Designing a minibinder against an SCP-like protein from Eubacteriales

A surface rich in serine, asparagine, glycine and histidine poses a difficult chemical problem. Its polar groups already form hydrogen bonds with water, and a binder must compensate for each one it disrupts. The site considered here, on an SCP-like protein from Eubacteriales, is such a surface, with a few aromatic and charged side chains spread among its helices, strands and loops.

Target sequence: MVQLVNQEREKAGLQPLSISRSAEAAALIRSKEIENSFSHTRPNGSSFSTALKEQGVSYRSSGENIAWGQKTPEQVMQGWMNSPGHRANILNANFTAIGVGYYRNAAGVNYWTQLFIG

Starting minibinder, 68 residues: MRKFSFKASKYKDEDGKTVWYVEVRADDDVIPAEFVGISYEELKKRLKENFGGLLTEEEIEKIANAFQ

Backbone model:
């Protein structure tokens, strides 16, 4: 996933995103939450960014892309890059790091999260 | 024909920094953005950077005005 993101950023003349392990932990939590509530508002009513704060992440800006159902990282990336808003998060020059989450439930359904910080 | 709406929230975090939160609905896309510890002038710049490819200048200005 991160490799695919940085390939798209390189094509656009942008610096690669570094991996934030704390944002990665937050993204995994978010991937599980979106199974039950597919929204940038968390099940407890707070914004997605509180997951970052819970992991101790500091930032001046954050963003989130979420998806479910796609079978491969390539498929979900293609979908996000074909969406102007999701594409804008991936190609945002103000983000410096990314955390990626992936969760597959018992029925085999995949849930995908990108958390961006800058 | 195009659907556009947004939610905007401004508050102070526990460190006293201003948090600017926006969630944009444009057609079928729902895209959030959050900014921490920046001025309103910088916020206007960031909204254009984040949403300039998704929203018109008028739509972005409507979001910026909602924070005032």

All structures and binding effects described here are computed, and none is measured. Each candidate is made from the incumbent, the best design so far, and is compared with it.

Candidate 1. The mutation Asp29Ile falls in the binder's third strand, where the aspartate forms a hydrogen bond with target Ser83. The modelled interface deteriorates sharply, and the binder can no longer be placed reliably on the target. An isoleucine side chain cannot form hydrogen bonds, so the loss of a polar anchor is a likely cause.

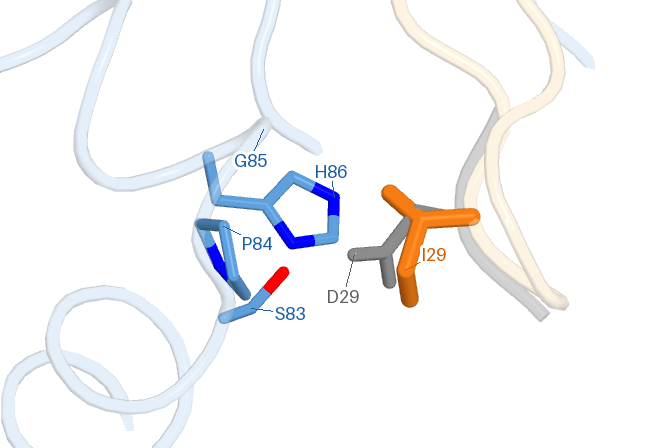
Asp29Ile, with the old side chain in gray, the new one in orange, and target Ser83, Pro84, Gly85 and His86 in blue. Throughout, dashed lines are the polar contacts of just the one model drawn; the text follows the consensus of the predictions, so the two can differ.

Candidate 2. Asp13Asn removes a charge from the binder's first strand, where the aspartate only grazes target Lys53. The prediction is essentially unchanged, and the starting design stays. Asn13 makes no consistent contact with the target, which suggests that any attraction between the original charges contributes little.

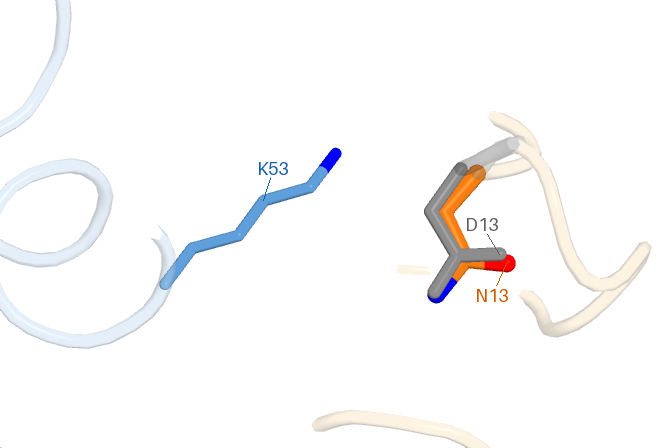
Binder mutation Asp13Asn, shown with target Lys53.

Candidate 3. Glu34Asp shortens an acidic side chain in the third strand. The glutamate hydrogen-bonds to target Ser49 and Tyr59, while its backbone pairs with that of target Ser62. This candidate comes out behind in the prediction. Yet Asp34 keeps those bonds, adds another to Ser62 and rests against Tyr59, and binder Asp29 and Leu54 also gain contacts. The contacts do not explain the setback.

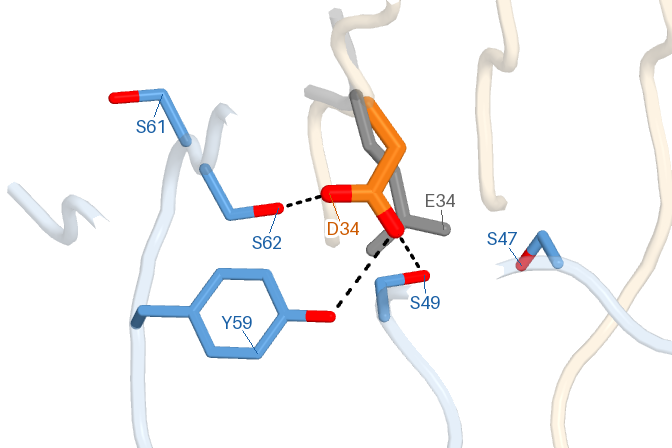
Glu34Asp among target Ser47, Ser49, Tyr59, Ser61 and Ser62.

Candidate 4. Asp13Lys reverses the charge of the first-strand residue that brushes target Lys53. In the prediction, candidate and incumbent are about level, and the mutation is not kept. Lys13 finds no lasting partner, although binder Glu34 gains a salt bridge to target Lys53 and contact with target Ser49. With acidic, neutral and basic residues performing alike, position 13 appears to lie outside the working interface.

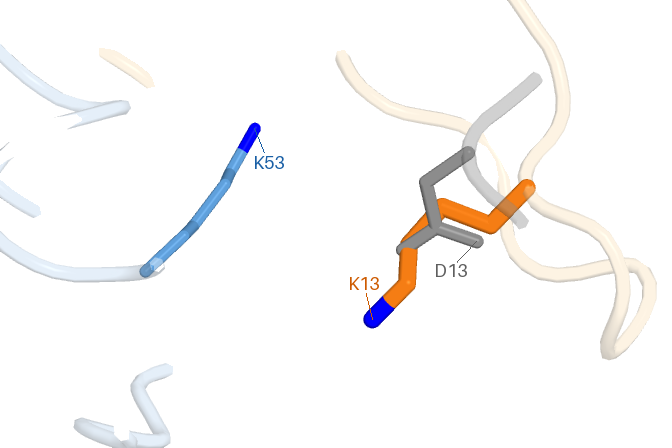
Binder mutation Asp13Lys, shown with target Lys53.

Candidate 5. Ile31Thr puts a smaller, polar residue in the third strand, where isoleucine lies against target Gly85 and His86. The candidate falls far behind in the prediction, with no dependable bound arrangement. Glycine leaves the target's helical backbone exposed, and a nonpolar side chain can cover such a spot closely. Threonine keeps isoleucine's branching but probably offers too little hydrocarbon for the job.

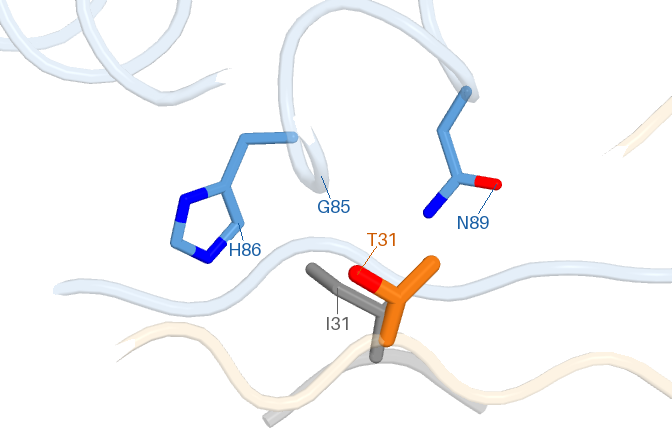
Ile31Thr beside target Gly85, His86 and Asn89.

Candidate 6. In the binder's second strand, Tyr21Arg replaces a ring that rests on target Ser47 and Phe48. A large deterioration of the modelled interface follows, and the binder's position becomes uncertain. Phe48 offers one of the site's few hydrophobic surfaces, and a flexible, charged arginine is presumably a poor substitute for an aromatic partner there.

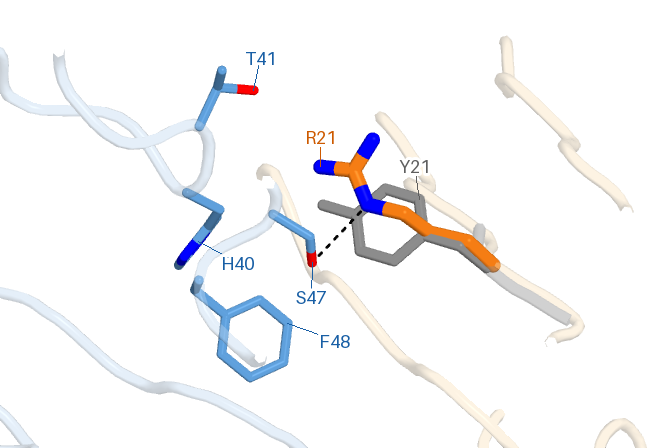
Tyr21Arg with target His40, Thr41, Ser47 and Phe48.

Candidate 7. Ile31Lys exchanges the isoleucine covering target Gly85 and His86 for a long, basic side chain. The prediction puts it far behind the incumbent and yields no trustworthy complex. Lysine has ample hydrocarbon, but it is unbranched and its charge is costly to bury. Together with the threonine result, this points to a need for compact, nonpolar bulk.

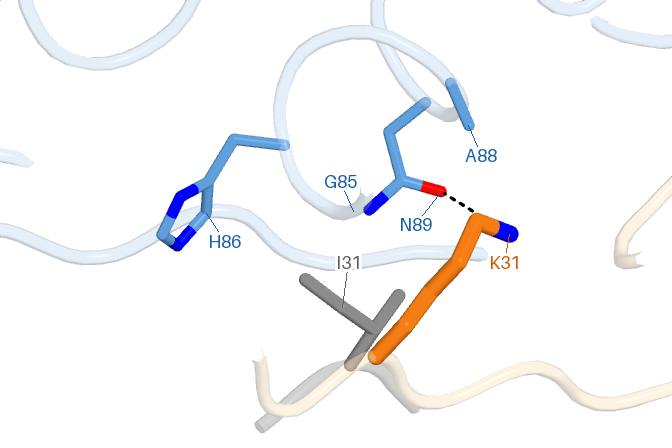
Ile31Lys near target Gly85, His86, Ala88 and Asn89.

Candidate 8. Leu54Trp enlarges a binder loop residue that touches target Gly85. The modelled interface improves, and this design becomes the incumbent. Trp54 spans both Pro84 and Gly85 of the target. Binder Asp29 also gains contact with Gly85 and hydrogen bonds to its backbone and to target His86. Aromatic rings sit well against proline and exposed peptide units, so the broad indole probably covers this end of the target helix more fully than leucine does.

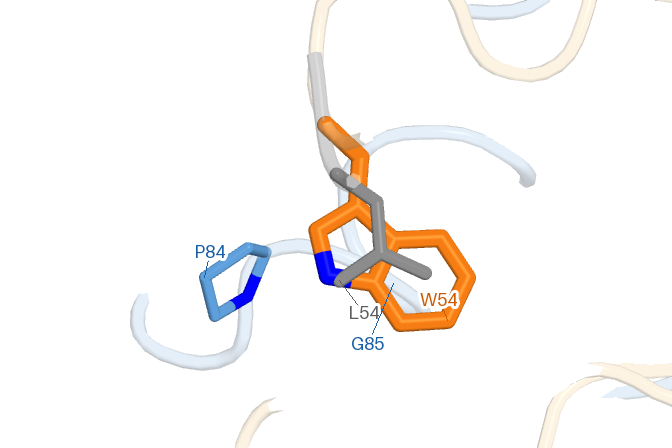
Leu54Trp alongside target Pro84 and Gly85.

Candidate 9. Pro32Val alters the third strand where proline nestles against target His40 and Phe48. Compared with the incumbent, the modelled interface deteriorates severely, and no reliable placement emerges. Valine is nonpolar and similar in size, so hydrophobicity alone seems insufficient. The proline ring may supply both a particular shape and a backbone restraint that positions its neighbours.

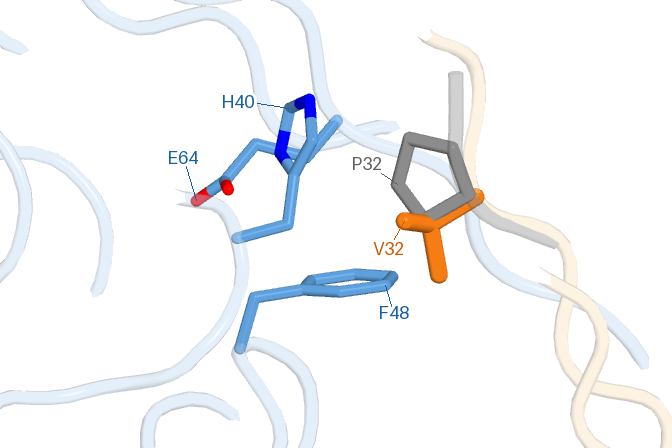
Pro32Val laid onto the earlier design's pose, with target His40, Phe48 and Glu64.

Candidate 10. Trp54Asn substitutes a small amide for the loop indole lying across target Pro84 and Gly85. This design comes out far behind in the prediction. Asn54 still touches Pro84 but no longer Gly85, and binder Asp29 loses its contacts with target Gly85 and His86. A new bond from binder Glu34 to target Ser62 does not compensate. The order of tryptophan, leucine and asparagine suggests that broad nonpolar coverage matters here.

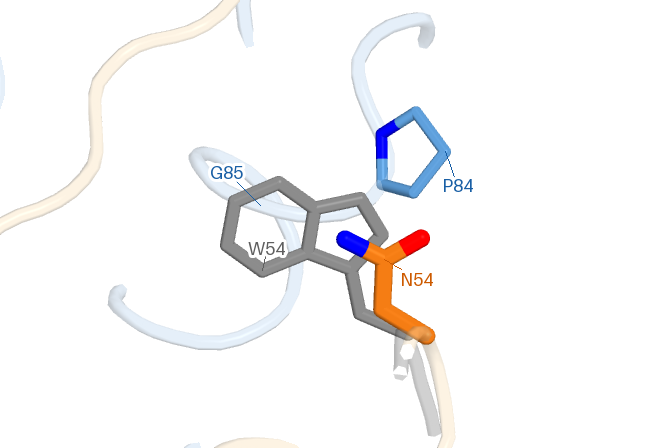
Trp54Asn alongside target Pro84 and Gly85.

Candidate 11. Phe35Leu trades an aromatic side chain for an aliphatic one where the third strand meets target Ser61. The modelled interface holds roughly steady, so the incumbent keeps phenylalanine. Leu35 preserves the Ser61 contact. Elsewhere, binder Asn50 gains contacts with target Asn92 and Asn94, while binder Asp29 loses its bond to target His86. An aromatic ring is apparently dispensable when another sizeable nonpolar group takes its place.

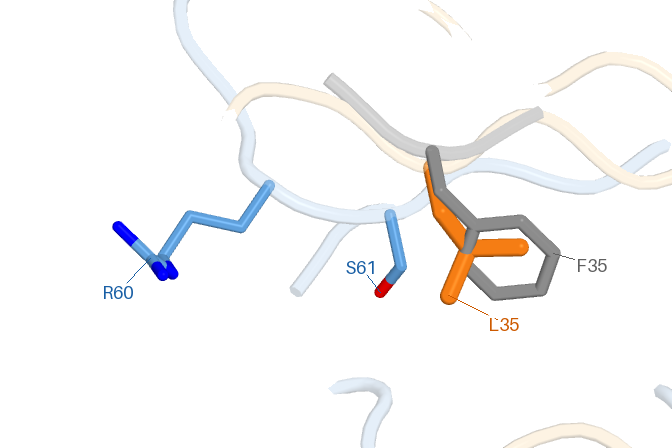
Phe35Leu next to target Arg60 and Ser61.

Candidate 12. Val36Met and Glu49Asp arrive together. Val36, in the third strand, touches target Tyr59 and pairs its backbone with target Arg60. Glu49, in the first helix, leans on target Asn94 and hydrogen-bonds to it. The pair comes out ahead in the prediction, and both mutations join Trp54 in the incumbent. Met36 keeps valine's contacts and also reaches target Lys53, while Asp49 preserves those of glutamate. Binder Glu34 gains contacts with target Ser49 and Ser62, and binder Ile38 meets Arg60, though the bond from binder Asp29 to target His86 disappears. Methionine's reach is a plausible explanation, but neither mutation is tested alone, so the credit cannot be assigned.

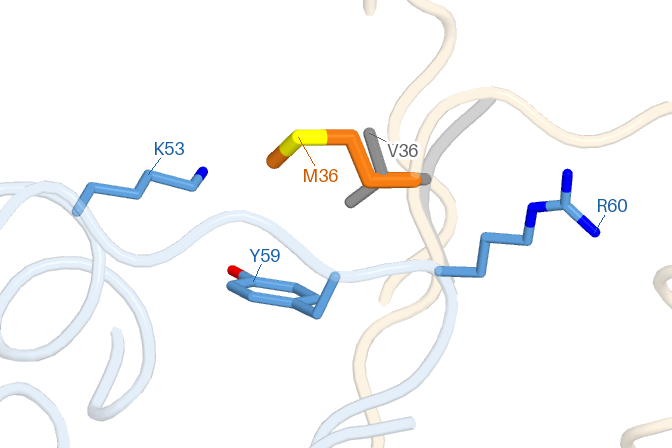
Val36Met with target Lys53, Tyr59 and Arg60.

Candidate 13. Ile31Tyr is combined with Asp49His, changing the strand residue over target Gly85 and His86 and the helix residue bonded to target Asn94. The modelled interface deteriorates greatly, leaving no credible bound geometry to inspect. Tyrosine may be too large for the space that isoleucine fills, in keeping with the sensitivity of position 31, but the histidine could also be responsible.

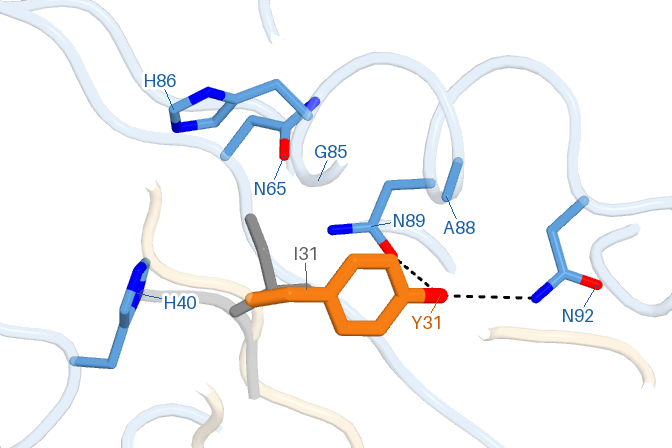
Ile31Tyr amid target His40, Asn65, Gly85, His86, Ala88, Asn89 and Asn92.

Candidate 14. Ala33Arg places a long, charged side chain in the third strand, where alanine makes only glancing contact with target Phe48 and Ser62. The prediction places this candidate behind the incumbent. Arg33 hydrogen-bonds to target Asn89 and lies against target Phe95. However, hydrogen bonds from binder Glu34, Arg46 and Asp49 to target Ser62, Ser61 and Asn94, respectively, are lost. Accommodating arginine probably shifts the surrounding interface, so its new contacts come at the expense of existing ones.

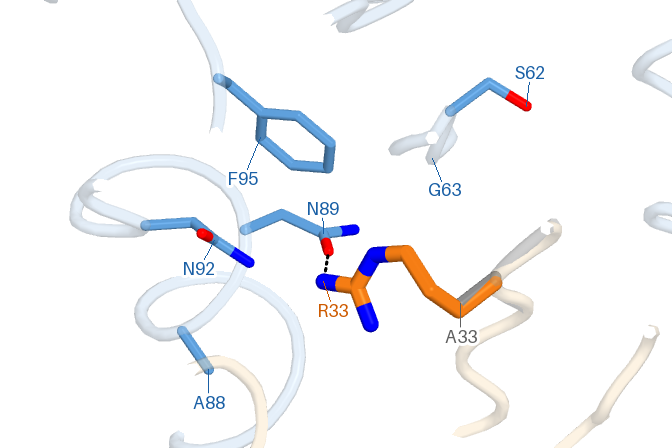
Ala33Arg with target Ser62, Gly63, Ala88, Asn89, Asn92 and Phe95.

Candidate 15. Glu34Phe removes the third-strand carboxylate that, in the incumbent, hydrogen-bonds to target Ser49 and Tyr59 and forms a salt bridge with target Lys53. The result is a steep deterioration of the modelled interface. Phe34 keeps the backbone pairing with target Ser62 and contacts target Phe48, Ser49 and Tyr59, but the polar side-chain interactions vanish. Binder Met36 also loses its packing against Lys53 and Tyr59, as does binder Ile38 against target Arg60. The ring likely deprives polar groups of a partner while displacing its own neighbours.

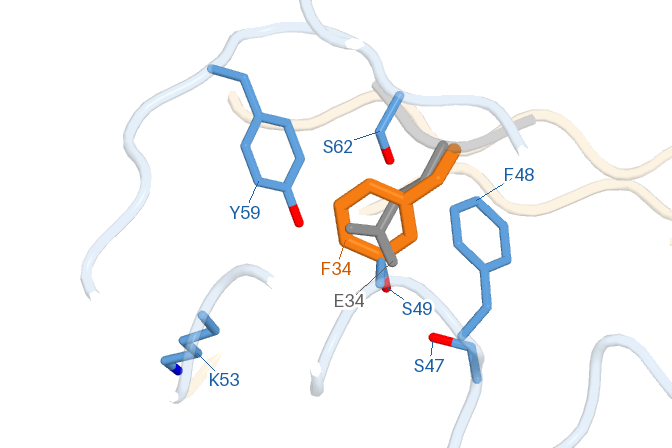
Glu34Phe among target Ser47, Phe48, Ser49, Lys53, Tyr59 and Ser62.

Candidate 16. Asn50Thr changes a first-helix residue that hydrogen-bonds to target Asn92. With threonine the modelled interface improves, and the mutation is carried forward. Thr50 bonds to the same partner, so the contacts offer no clear explanation. One possibility is that a shorter, less flexible side chain gives up less freedom in forming the bond.

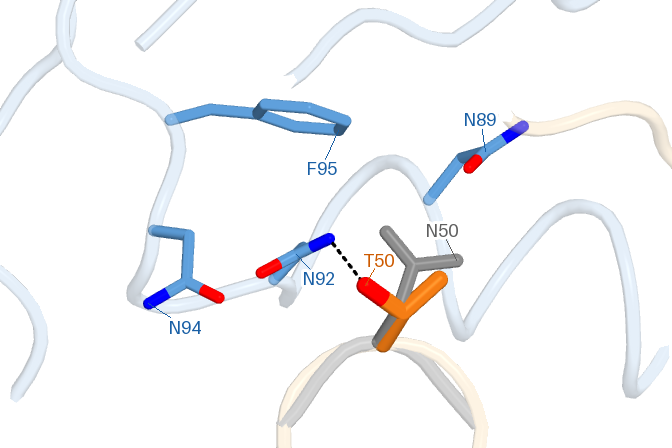
Asn50Thr near target Asn89, Asn92, Asn94 and Phe95.

Candidate 17. Asp29His and Val30Met alter adjacent residues of the third strand. Asp29 touches target Gly85 and hydrogen-bonds to its backbone and to target Ser83, while the backbone of Val30 bonds to target His40. The double mutant ends up far behind in the prediction. His29 retains the Ser83 bond and meets target His86 but loses Gly85. Met30 touches His40 without the backbone bond. The lost hydrogen bonds are a likely cause, and a preference for aspartate would agree with Asp29Ile, but the two mutations' effects cannot be separated.

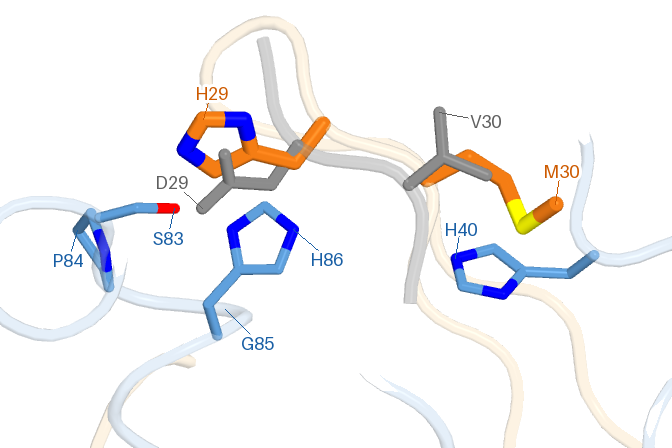
Asp29His and Val30Met with target His40, Ser83, Pro84, Gly85 and His86.

Candidate 18. Phe35Thr introduces a small, hydroxyl-bearing residue where the third-strand ring lies on target Ser61. Here the modelled interface deteriorates heavily. Thr35 hydrogen-bonds to Ser61, and binder Pro32 and Met36 gain contacts with target Glu64 and Arg60, respectively. However, binder Glu34 loses its salt bridge to target Lys53, its packing against target Ser49 and a backbone bond to target Ser62. Since leucine is tolerated, nonpolar bulk at position 35 probably helps hold this stretch of strand in place.

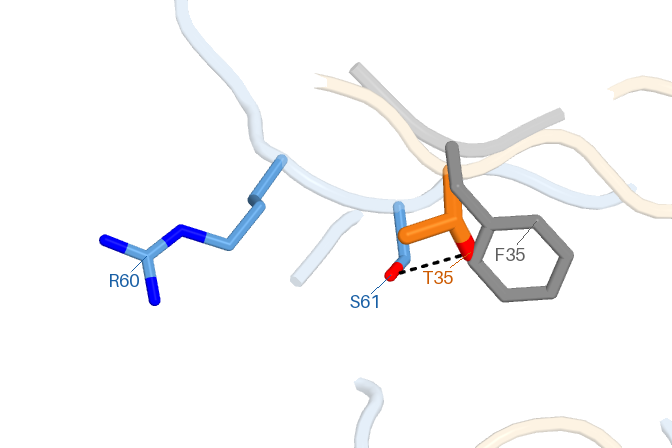
Phe35Thr next to target Arg60 and Ser61.

The best design overall is candidate 16, which carries Val36Met, Glu49Asp, Asn50Thr and Leu54Trp. It comes out far ahead of the starting design in the prediction, and its interface is modelled with confidence.

Final sequence: MRKFSFKASKYKDEDGKTVWYVEVRADDDVIPAEFMGISYEELKKRLKDTFGGWLTEEEIEKIANAFQ

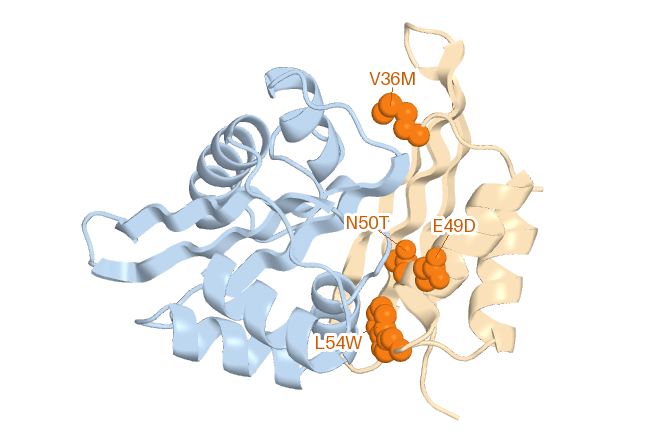
The whole final complex, with the target in pale blue, the binder in pale orange, and the side chains that differ from the start as orange spheres.

Against this target, the predictions favor an interface built around the binder's third strand, with the backbone at positions 34 and 36 paired to target Ser62 and Arg60. Along that strand they favor aspartate at 29 for target Ser83 and Gly85, isoleucine at 31 over target Gly85 and His86, and proline at 32 against target His40 and Phe48. Alanine is preferred to arginine at 33. Position 34 does best with a full-length glutamate for target Ser49, Lys53 and Tyr59, and position 35 with a sizeable nonpolar residue, either phenylalanine or leucine.

Around this strand, the predictions favor tyrosine at binder position 21 against target Phe48, tryptophan at 54 across target Pro84 and Gly85, and threonine at 50 for target Asn92. Methionine at 36 and aspartate at 49 are supported only as a pair, and charge at 13 makes little difference. The predictions argue against putting small polar or charged residues at the nonpolar contacts, replacing the acidic anchors with hydrophobic groups, or adding a side chain whose new hydrogen bond comes at the cost of its neighbours' bonds.